Engineer: The target is a bacterial DUF2283 domain-containing protein: MRLEYFPDTDTLYIQLTDVRGADAQEVAEDVVLDFDDKGNVIGIEIEHASRRMNLRDLHVSALPQAV

The starting antibody Fv, with heavy (HC) and light (LC) chains each numbered sequentially, is: VH: QVQLQESGPGLVKPSETLSLTCTVSGGKMMTVPILLGWIRQPPGKGLEWIGSIGKGGKTNYNPSLKSRVTISVDTSKNQFSLKMNSMTAADTAVYYCARLPIYRDLYSPDEEDPFIYYWGQGTLVTVSS VL: QSALTQPPSVSGAPGQRVAISCTGSSAYIGDGNLVHWYQQLPRTAPKLLIYGSNTRPSGVPDRFSGSQSGTSASLVITGLQPEDEADYFCQSYERSSGRVVFGTGTKVTVL

Folding the sequences together gives this model.
């Protein structure tokens, strides 16, 4: 899983897999899901991310491997 | 399901500017791993990539057309556009808008590999003297 | 000279196998560069047929298959049908210039 922040667009992108996306749907205000051609979610896009969360504060626990 | 529809004039005079618009429906127009693009096909000939635009407004143009081409996005209208200056008879073609997913490796994101998943229906643009 | 070269035409009878080659330099087909394929029926827009060298999107029959090795890619049609009569284009991406590049196109004729 890869988290990327794009300052120019204030966008946080969460890439779940390396599969290419075919479609994208906004499922809530500022929250977009990317789907492959079989309907699996492959990425999550959060717009206006700095207004919605503290980008300097990431807490991770119970993952199978340490980051 | 995402659909793309071109709109604009079918006839352009020599030396004038072509202006085409593509309307995107059925989904989000673009996200981080999705480019928007324009492709043309002269009658009876092959496909030529014109250029693409990504989230944040980053453009890549065909070097042979770069001096004449501008691609832009209007997110409020779910539209993107092509402007091409100084049209000549050689620019007569069917123009397609396109939506291009990018393959992005989790470990090597710089190795992008776009392909065209959705094509517009195409619009014939004739440049006549 | 085109960056991606395809034969101008191939033909086969219904039920036969045809193959379309797509060749280029290592800048266009090589390590990490994937080849994609499009079908264009007469007087219609192109349609995605194969992406990522060998993946069929939903709705594409399994008689279409793709492969890639070295600086060459191949599209294979087995069990050729009359509706497969179309133009076929390969496509790759040149990373150094950020350029989408199409092959020269191949007309498939069903006899």
């Amino acid at each position: 899983m890869r988290l990327e922040y794009f300052p120019d667009t204030d966008t946080l992108y969460i890439q779940l897999t390396d599969v290419r996306g075919a479609d994208a749907q906004e499922v809530a205000e500022d929250v977009v899901l990317d789907f492959d051609d079989k309907g699996n979610v492959i990425g999550i896009e959060i717009e206006h991310a700095s207004r919605r969360m503290n980008l300097r504060d990431l807490h991770v626990s119970a993952l199978p491997q340490a980051v | 399901q995402v659909q793309l529809q071109e709109s604009g004039p079918g006839l352009v005079k020599p030396s004038e500017t072509l202006s085409l618009t593509c309307t995107v429906s059925g989904g989000k127009m673009m996200t981080v791993p999705i480019l928007l693009g324009w492709i043309r096909q002269p009658p009876g000939k092959g496909l030529e990539w014109i250029g693409s635009i990504g989230k944040g407004g980053k453009t890549n143009y065909n070097p042979s057309l770069k001096s004449r081409v501008t691609i832009s996005v209007d997110t409020s209208k779910n539209q993107f556009s092509l402007k091409m200056n100084s049209m000549t008879a050689a620019d007569t073609a069917v123009y397609y808008c396109a939506r291009l997913p990018i393959y992005r490796d989790l470990y090597s994101p710089d190795e992008e590999d776009p392909f065209i998943y959705y094509w517009g229906q195409g619009t014939l643009v004739t440049v006549s003297s | 000279q085109s960056a991606l070269t395809q034969p101008p035409s191939v033909s086969g009878a219904p039920g036969q196998r045809v193959a379309i080659s797509c060749t280029g330099s290592s800048a266009y087909i090589g390590d990490g560069n994937l080849v994609h394929w499009y079908q264009q029926l007469p007087r219609t827009a192109p349609k995605l047929l194969i992406y990522g060298s060998n993946t069929r999107p939903s709705g594409v029959p399994d008689r279409f298959s793709g492969s890639q090795s070295g600086t060459s890619a191949s599209l294979v049609i087995t069990g050729l049908q009359p509706e497969d009569e179309a133009d076929y284009f390969c496509q790759s991406y040149e990373r150094s210039s950020g350029r989408v590049v199409f092959g020269t196109g191949t007309k498939v004729t069903v006899l």

Analyst: None of these binders has been made or assayed; all structures and outcomes are predictions.

Engineer: The first trial changes HC Lys55 to Thr and HC Tyr103 to Phe. What happens?

Analyst: The pair is expected to hurt. HC Lys55's salt bridges to target Glu45 and Glu47 disappear, while HC Phe103 trades a hydrogen bond to target Asp18 for contact with Val19. Losing the charge pairing may matter, but neither change is isolated.

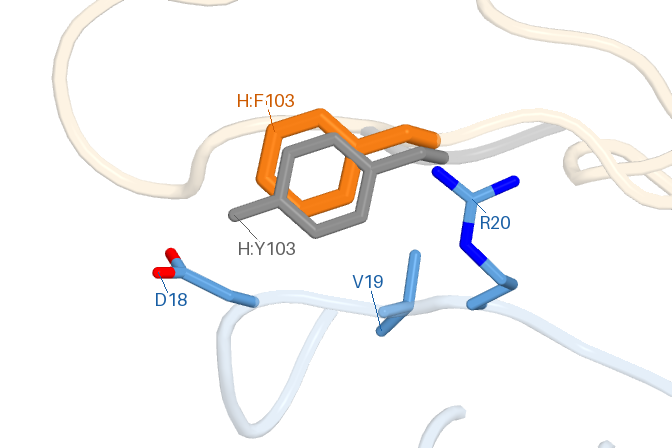
HC Tyr103 to Phe beside target Asp18, Val19 and Arg20, with the old side chain gray, the new orange and the target blue. The close-ups each come from a single predicted structure, whose polar contacts are dashed; the text follows the consensus of the predictions, so the two can differ.

Engineer: What about HC Tyr103 to Trp with HC Leu106 to Thr?

Analyst: No real difference is expected, so the starting design stays. HC Trp103 also exchanges the target Asp18 bond for Val19 contact. HC Thr106 bonds to target Asp18 but gives up packing against Met1, Gln15 and Thr17.

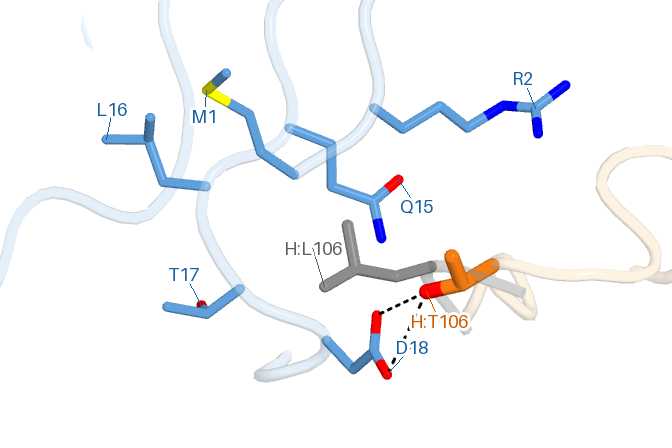
HC Leu106 to Thr near target Met1, Gln15, Thr17 and Asp18.

Engineer: And HC Pro101 to Asn?

Analyst: That is expected to hurt. Asparagine adds a hydrogen bond to target Gly21's backbone, but HC Gly26 and Lys28 lose their backbone bonds to target Gln25 and Ala24, perhaps outweighing the gain.

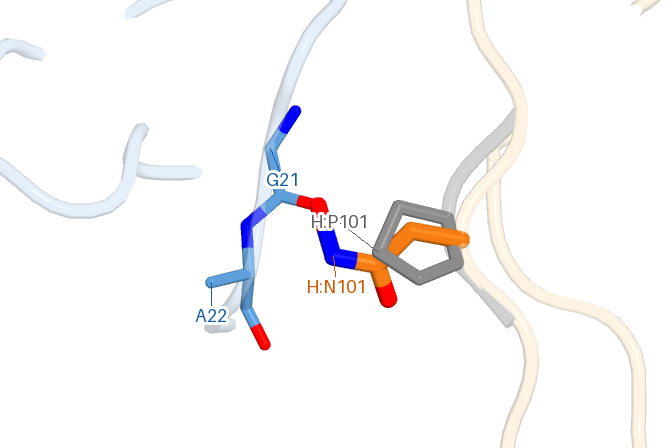
HC Pro101 to Asn beside target Gly21 and Ala22.

Engineer: Next come HC Gly27 to Thr, HC Leu106 to Ile and LC Leu34 to Tyr.

Analyst: Together they are expected to help, and all enter the working design. In CDR-H1, HC Thr27 hydrogen-bonds to target Asp23 and the Ala24 backbone, where glycine made little contact. HC Ile106 packs much as leucine did, and LC Tyr34 has no stable partner. The threonine bonds are a plausible, unproven cause.

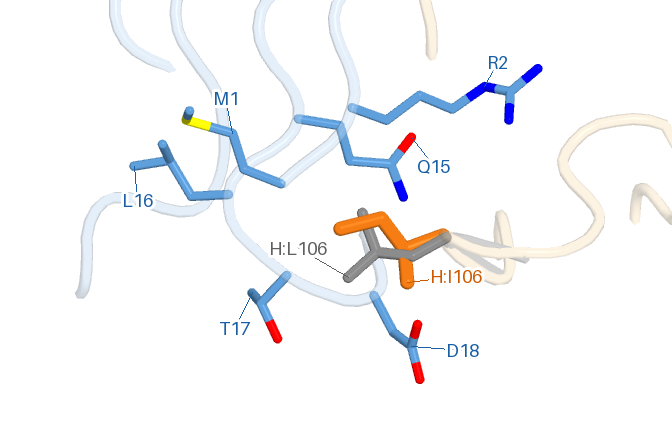
HC Leu106 to Ile near target Met1, Gln15, Thr17 and Asp18.

Engineer: How do HC Pro109 to Ala and HC Tyr117 to Phe fare?

Analyst: They are expected to hurt badly. The proline rested against target Arg2, and the tyrosine against Ala22 and Asp37. The variant cannot be placed reliably, so its contacts offer no explanation.

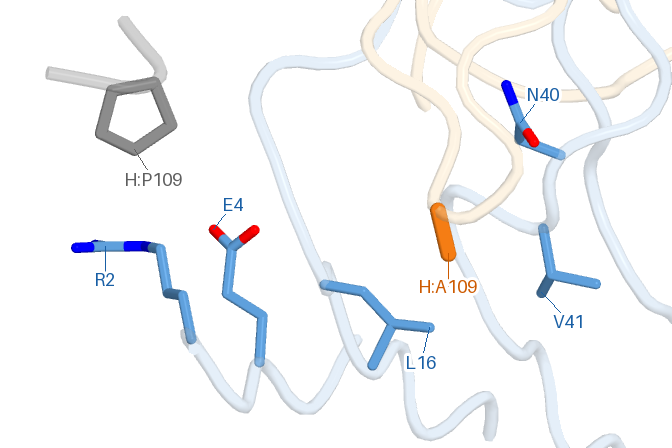
HC Pro109 to Ala, overlaid on the earlier pose, near target Arg2 and Glu4.

Engineer: Consider HC Thr31 to Met, HC Tyr103 to Phe and LC Ser58 to Gly.

Analyst: This set is expected to hurt. Methionine adds packing but loses threonine's hydrogen bond to target Asp34, and LC Gly58 lets go of target Asp37. HC Phe103 again reaches target Val19. The lost polar contacts may be responsible.

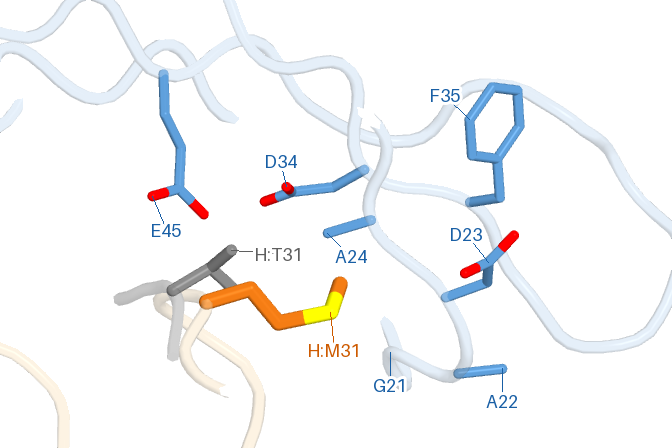
HC Thr31 to Met near target Gly21, Asp23, Ala24 and Asp34.

Engineer: What of HC Pro101 to Asn with HC Tyr117 to Trp?

Analyst: These are expected to help, and both are kept. Asparagine bonds to the target Gly21 backbone, while the broader tryptophan ring covers Arg20 and Gly21 as well as Ala22 and Asp37. Asparagine alone was unfavorable earlier, suggesting that tryptophan or the altered background matters.

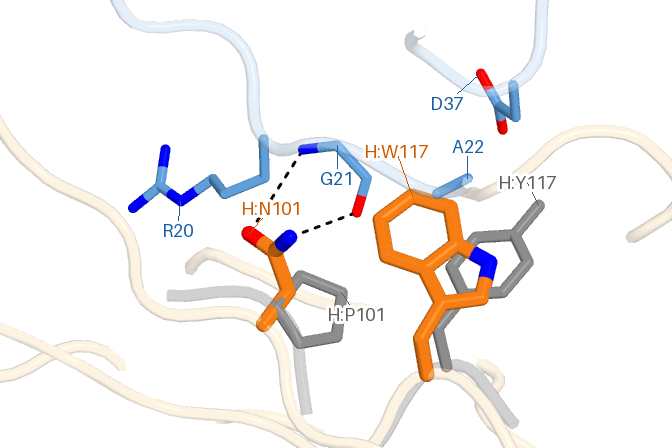
HC Tyr117 to Trp and HC Pro101 to Asn beside target Arg20, Gly21, Ala22 and Asp37.

Engineer: Then HC Tyr118 to Phe and LC Ser58 to Leu?

Analyst: The expected effect is neutral, and neither is kept. Removing the hydroxyls costs hydrogen bonds to target Ala22 and Asp37, but packing on both remains, as does the LC backbone's bond to Asp37.

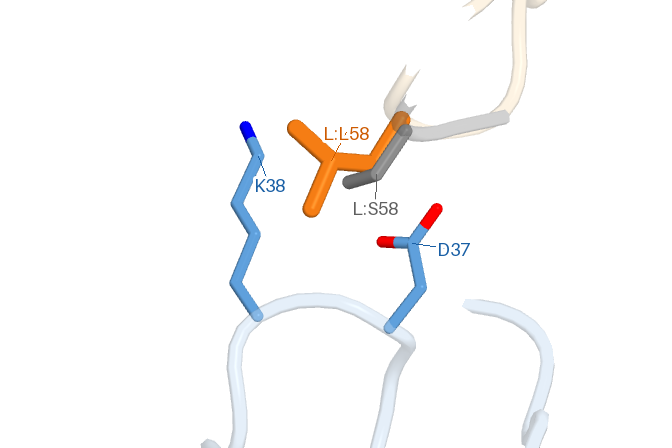
LC Ser58 to Leu beside target Asp37 and Lys38.

Engineer: And HC Arg104 to Lys with LC Ser58 to Thr?

Analyst: They are expected neither to help nor to hurt, so the working design stands. Lysine preserves the salt bridge to target Glu4, and threonine preserves the bonds to Asp37.

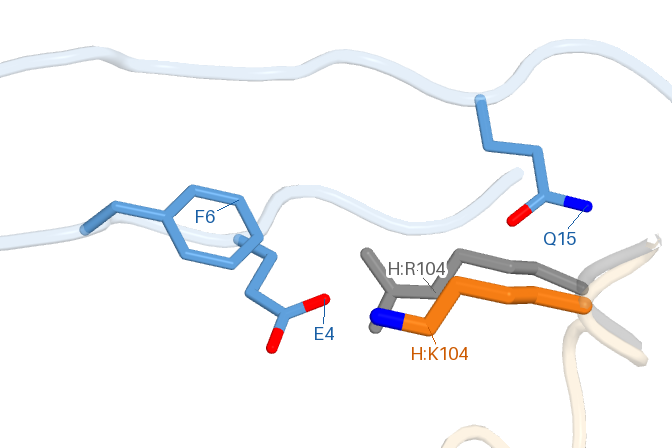
HC Arg104 to Lys near target Glu4, Phe6 and Gln15.

Engineer: What follows from HC Thr27 to Phe and HC Thr31 to Arg?

Analyst: This trial is expected to hurt greatly. HC Thr27 bonded to target Asp23 and Ala24, and HC Thr31 touched target Glu45. The bulkier replacements may not fit, but there is no trustworthy structure to confirm that.

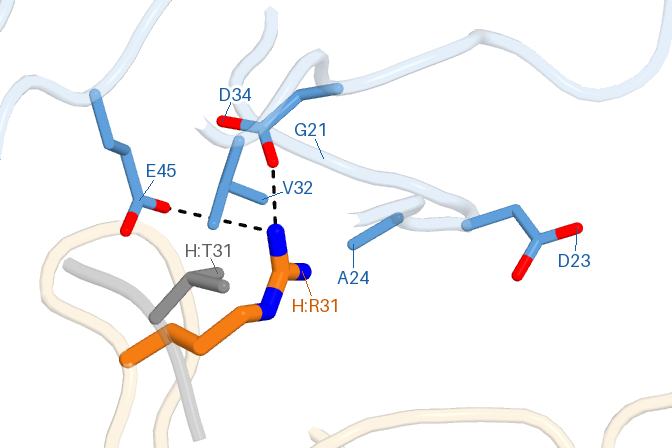
HC Thr31 to Arg near target Asp23, Asp34 and Glu45.

Engineer: Take HC Thr27 to Asn with HC Pro109 to Ala.

Analyst: That combination is expected to hurt. Asparagine keeps the bond to target Ala24 but loses Asp23, and HC Gly26 releases target Gln25. Alanine only grazes target Arg2, where proline packed.

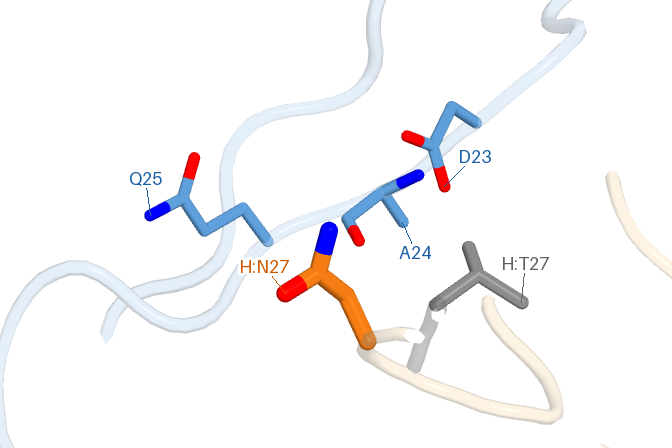
HC Thr27 to Asn beside target Asp23, Ala24 and Gln25.

Engineer: And HC Thr27 to Asn by itself?

Analyst: Alone, it is expected to hurt severely. Now the target Asp23 bond survives while the Ala24 bond goes, and HC Gly26 again loses its bond. Threonine's shorter, branched side chain seems better shaped to hold both partners. The contacts don't explain why the previous pair suffers less.

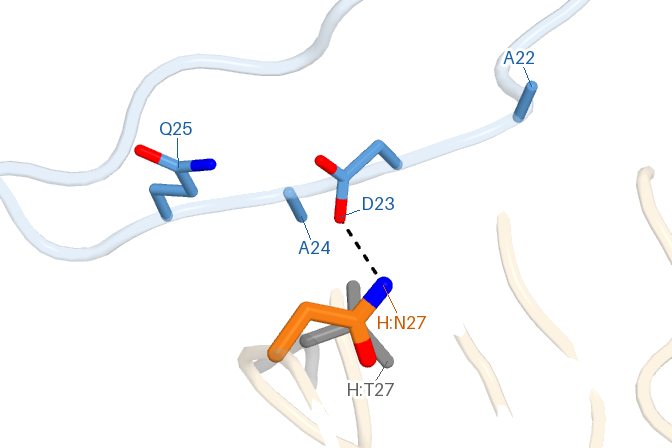
HC Thr27 to Asn beside target Ala22 through Gln25.

Engineer: How about HC Pro33 to Asn?

Analyst: It is expected to help, and it joins the working design. Proline simply leaned on target Tyr13, whereas the amide hydrogen-bonds to both Tyr13 and Asp34, apparently suiting this polar spot. Neighboring HC Val32 also gains packing against target Thr11 and Glu45.

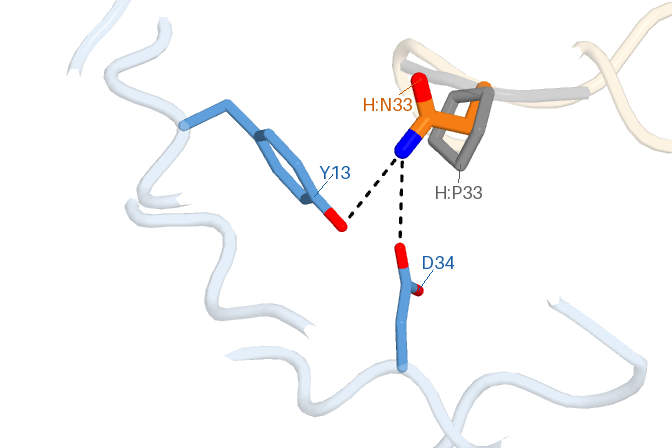
HC Pro33 to Asn beside target Tyr13 and Asp34.

Engineer: Next are HC Thr27 to Phe, HC Ile106 to Tyr and LC Tyr34 to Trp.

Analyst: Collectively they are expected to hurt. HC Tyr106 touches more of the target, including Met1 and Arg2, but LC Trp34 finds no lasting contact. Phenylalanine cannot make threonine's bonds to target Asp23 and Ala24, a likely cost.

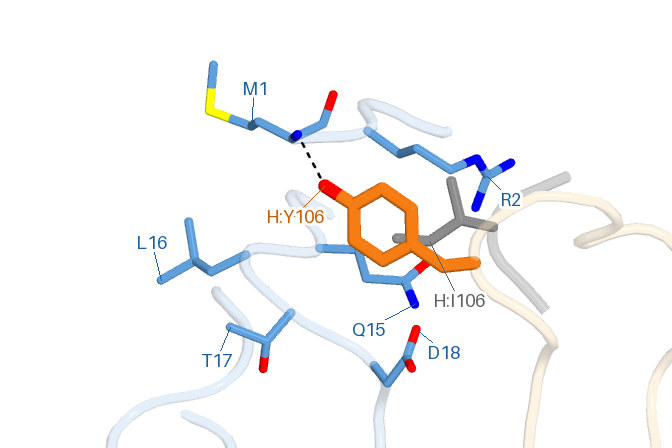
HC Ile106 to Tyr near target Met1, Arg2, Gln15 and Asp18.

Engineer: What about HC Gly26 to Thr with HC Ile106 to Leu?

Analyst: They are expected to hurt a great deal. Leucine adds packing on target Met1 and Thr17, but HC residues 26 to 28 lose their hydrogen bonds to target Asp23, Ala24 and Gln25. Glycine may permit a backbone shape that threonine resists.

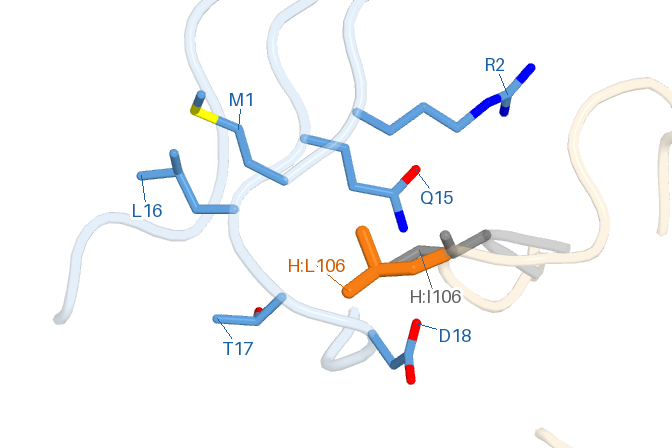
HC Ile106 to Leu near target Met1, Gln15, Thr17 and Asp18.

Engineer: And HC Val32 to Leu?

Analyst: The change is expected to hurt. Both side chains contact target Phe6, Thr11, Tyr13 and Glu45, so the contacts leave this unexplained; the longer leucine may fit less comfortably.

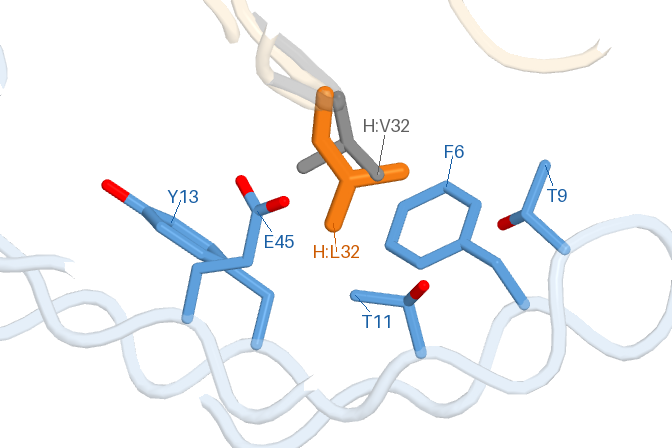
HC Val32 to Leu against target Phe6, Thr11, Tyr13 and Glu45.

Engineer: What does HC Gly56 to Ser do?

Analyst: Little effect is expected, and glycine stays. Either residue at this CDR-H2 position merely brushes the target around Thr9.

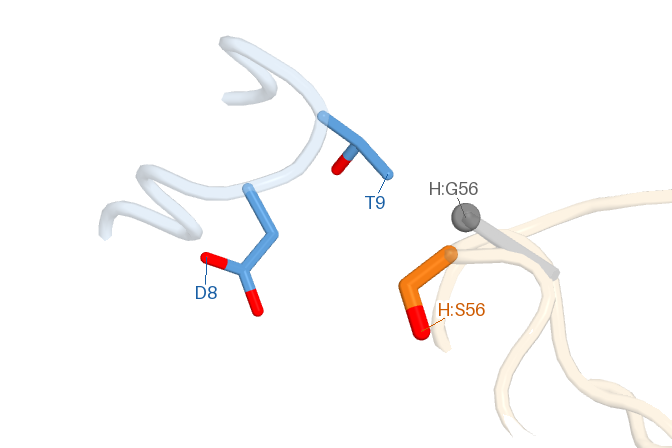
HC Gly56 to Ser near target Asp8 and Thr9.

Engineer: And HC Tyr103 to Phe with HC Phe115 to Trp?

Analyst: The pair is expected to help, and both are kept. HC Phe103 swaps the target Asp18 hydrogen bond for Val19 contact. HC Trp115 lies against target Arg20 as phenylalanine did, and its larger, electron-rich ring may suit that cation better. HC Phe103 also appeared in unfavorable combinations, so its own contribution is uncertain.

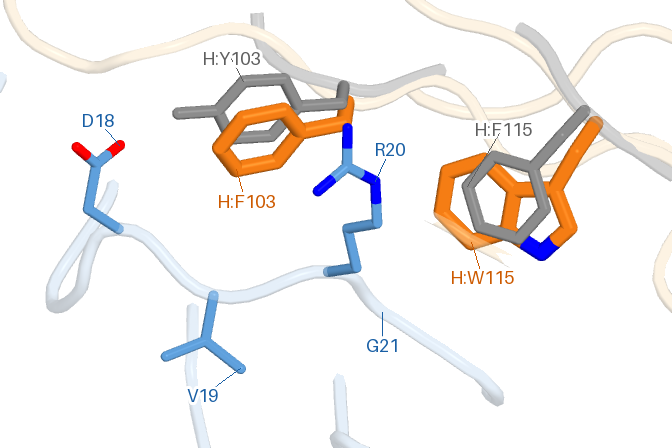
HC Tyr103 to Phe and HC Phe115 to Trp beside target Asp18 through Gly21.

Engineer: Which design comes out best?

Analyst: This working design, predicted to bind far better than the start: VH: QVQLQESGPGLVKPSETLSLTCTVSGTKMMTVNILLGWIRQPPGKGLEWIGSIGKGGKTNYNPSLKSRVTISVDTSKNQFSLKMNSMTAADTAVYYCARLNIFRDIYSPDEEDPWIWYWGQGTLVTVSS VL: QSALTQPPSVSGAPGQRVAISCTGSSAYIGDGNYVHWYQQLPRTAPKLLIYGSNTRPSGVPDRFSGSQSGTSASLVITGLQPEDEADYFCQSYERSSGRVVFGTGTKVTVL

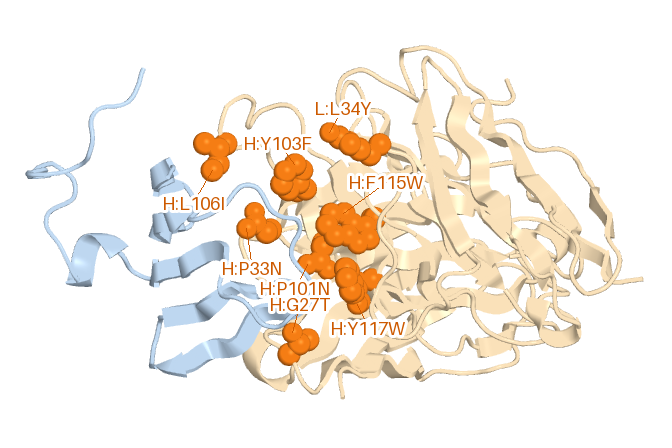
The final complex, with the target pale blue, the binder pale orange and side chains that differ from the start as orange spheres.

Engineer: What does this target want from a binder?

Analyst: The predictions favor a CDR-H1 hydrogen-bonded along target Asp23 to Gln25 through HC Gly26, Thr27 and the Lys28 backbone. They favor compact HC Val32 against target Phe6 and Tyr13, and polar HC Asn33 bridging target Tyr13 and Asp34. HC Lys28 and Lys55 supply positive charge for target Glu26, Glu45 and Glu47.

In CDR-H3, they favor aromatic HC Phe103, Trp115 and Trp117 around target Asp18 to Ala22, with HC Asn101 bonding to target Gly21 and HC Ile106 packing near target Gln15, though these all arrived in combinations. LC Ser58, by target Asp37, appears to tolerate leucine or threonine.

They argue against replacing HC Thr27 or enlarging HC Val32 and, less certainly, against adding bulk at HC 26 or 31 or removing HC Lys55's charge. In these trials, extra packing elsewhere does not appear to repay broken hydrogen bonds to target Asp23 through Gln25.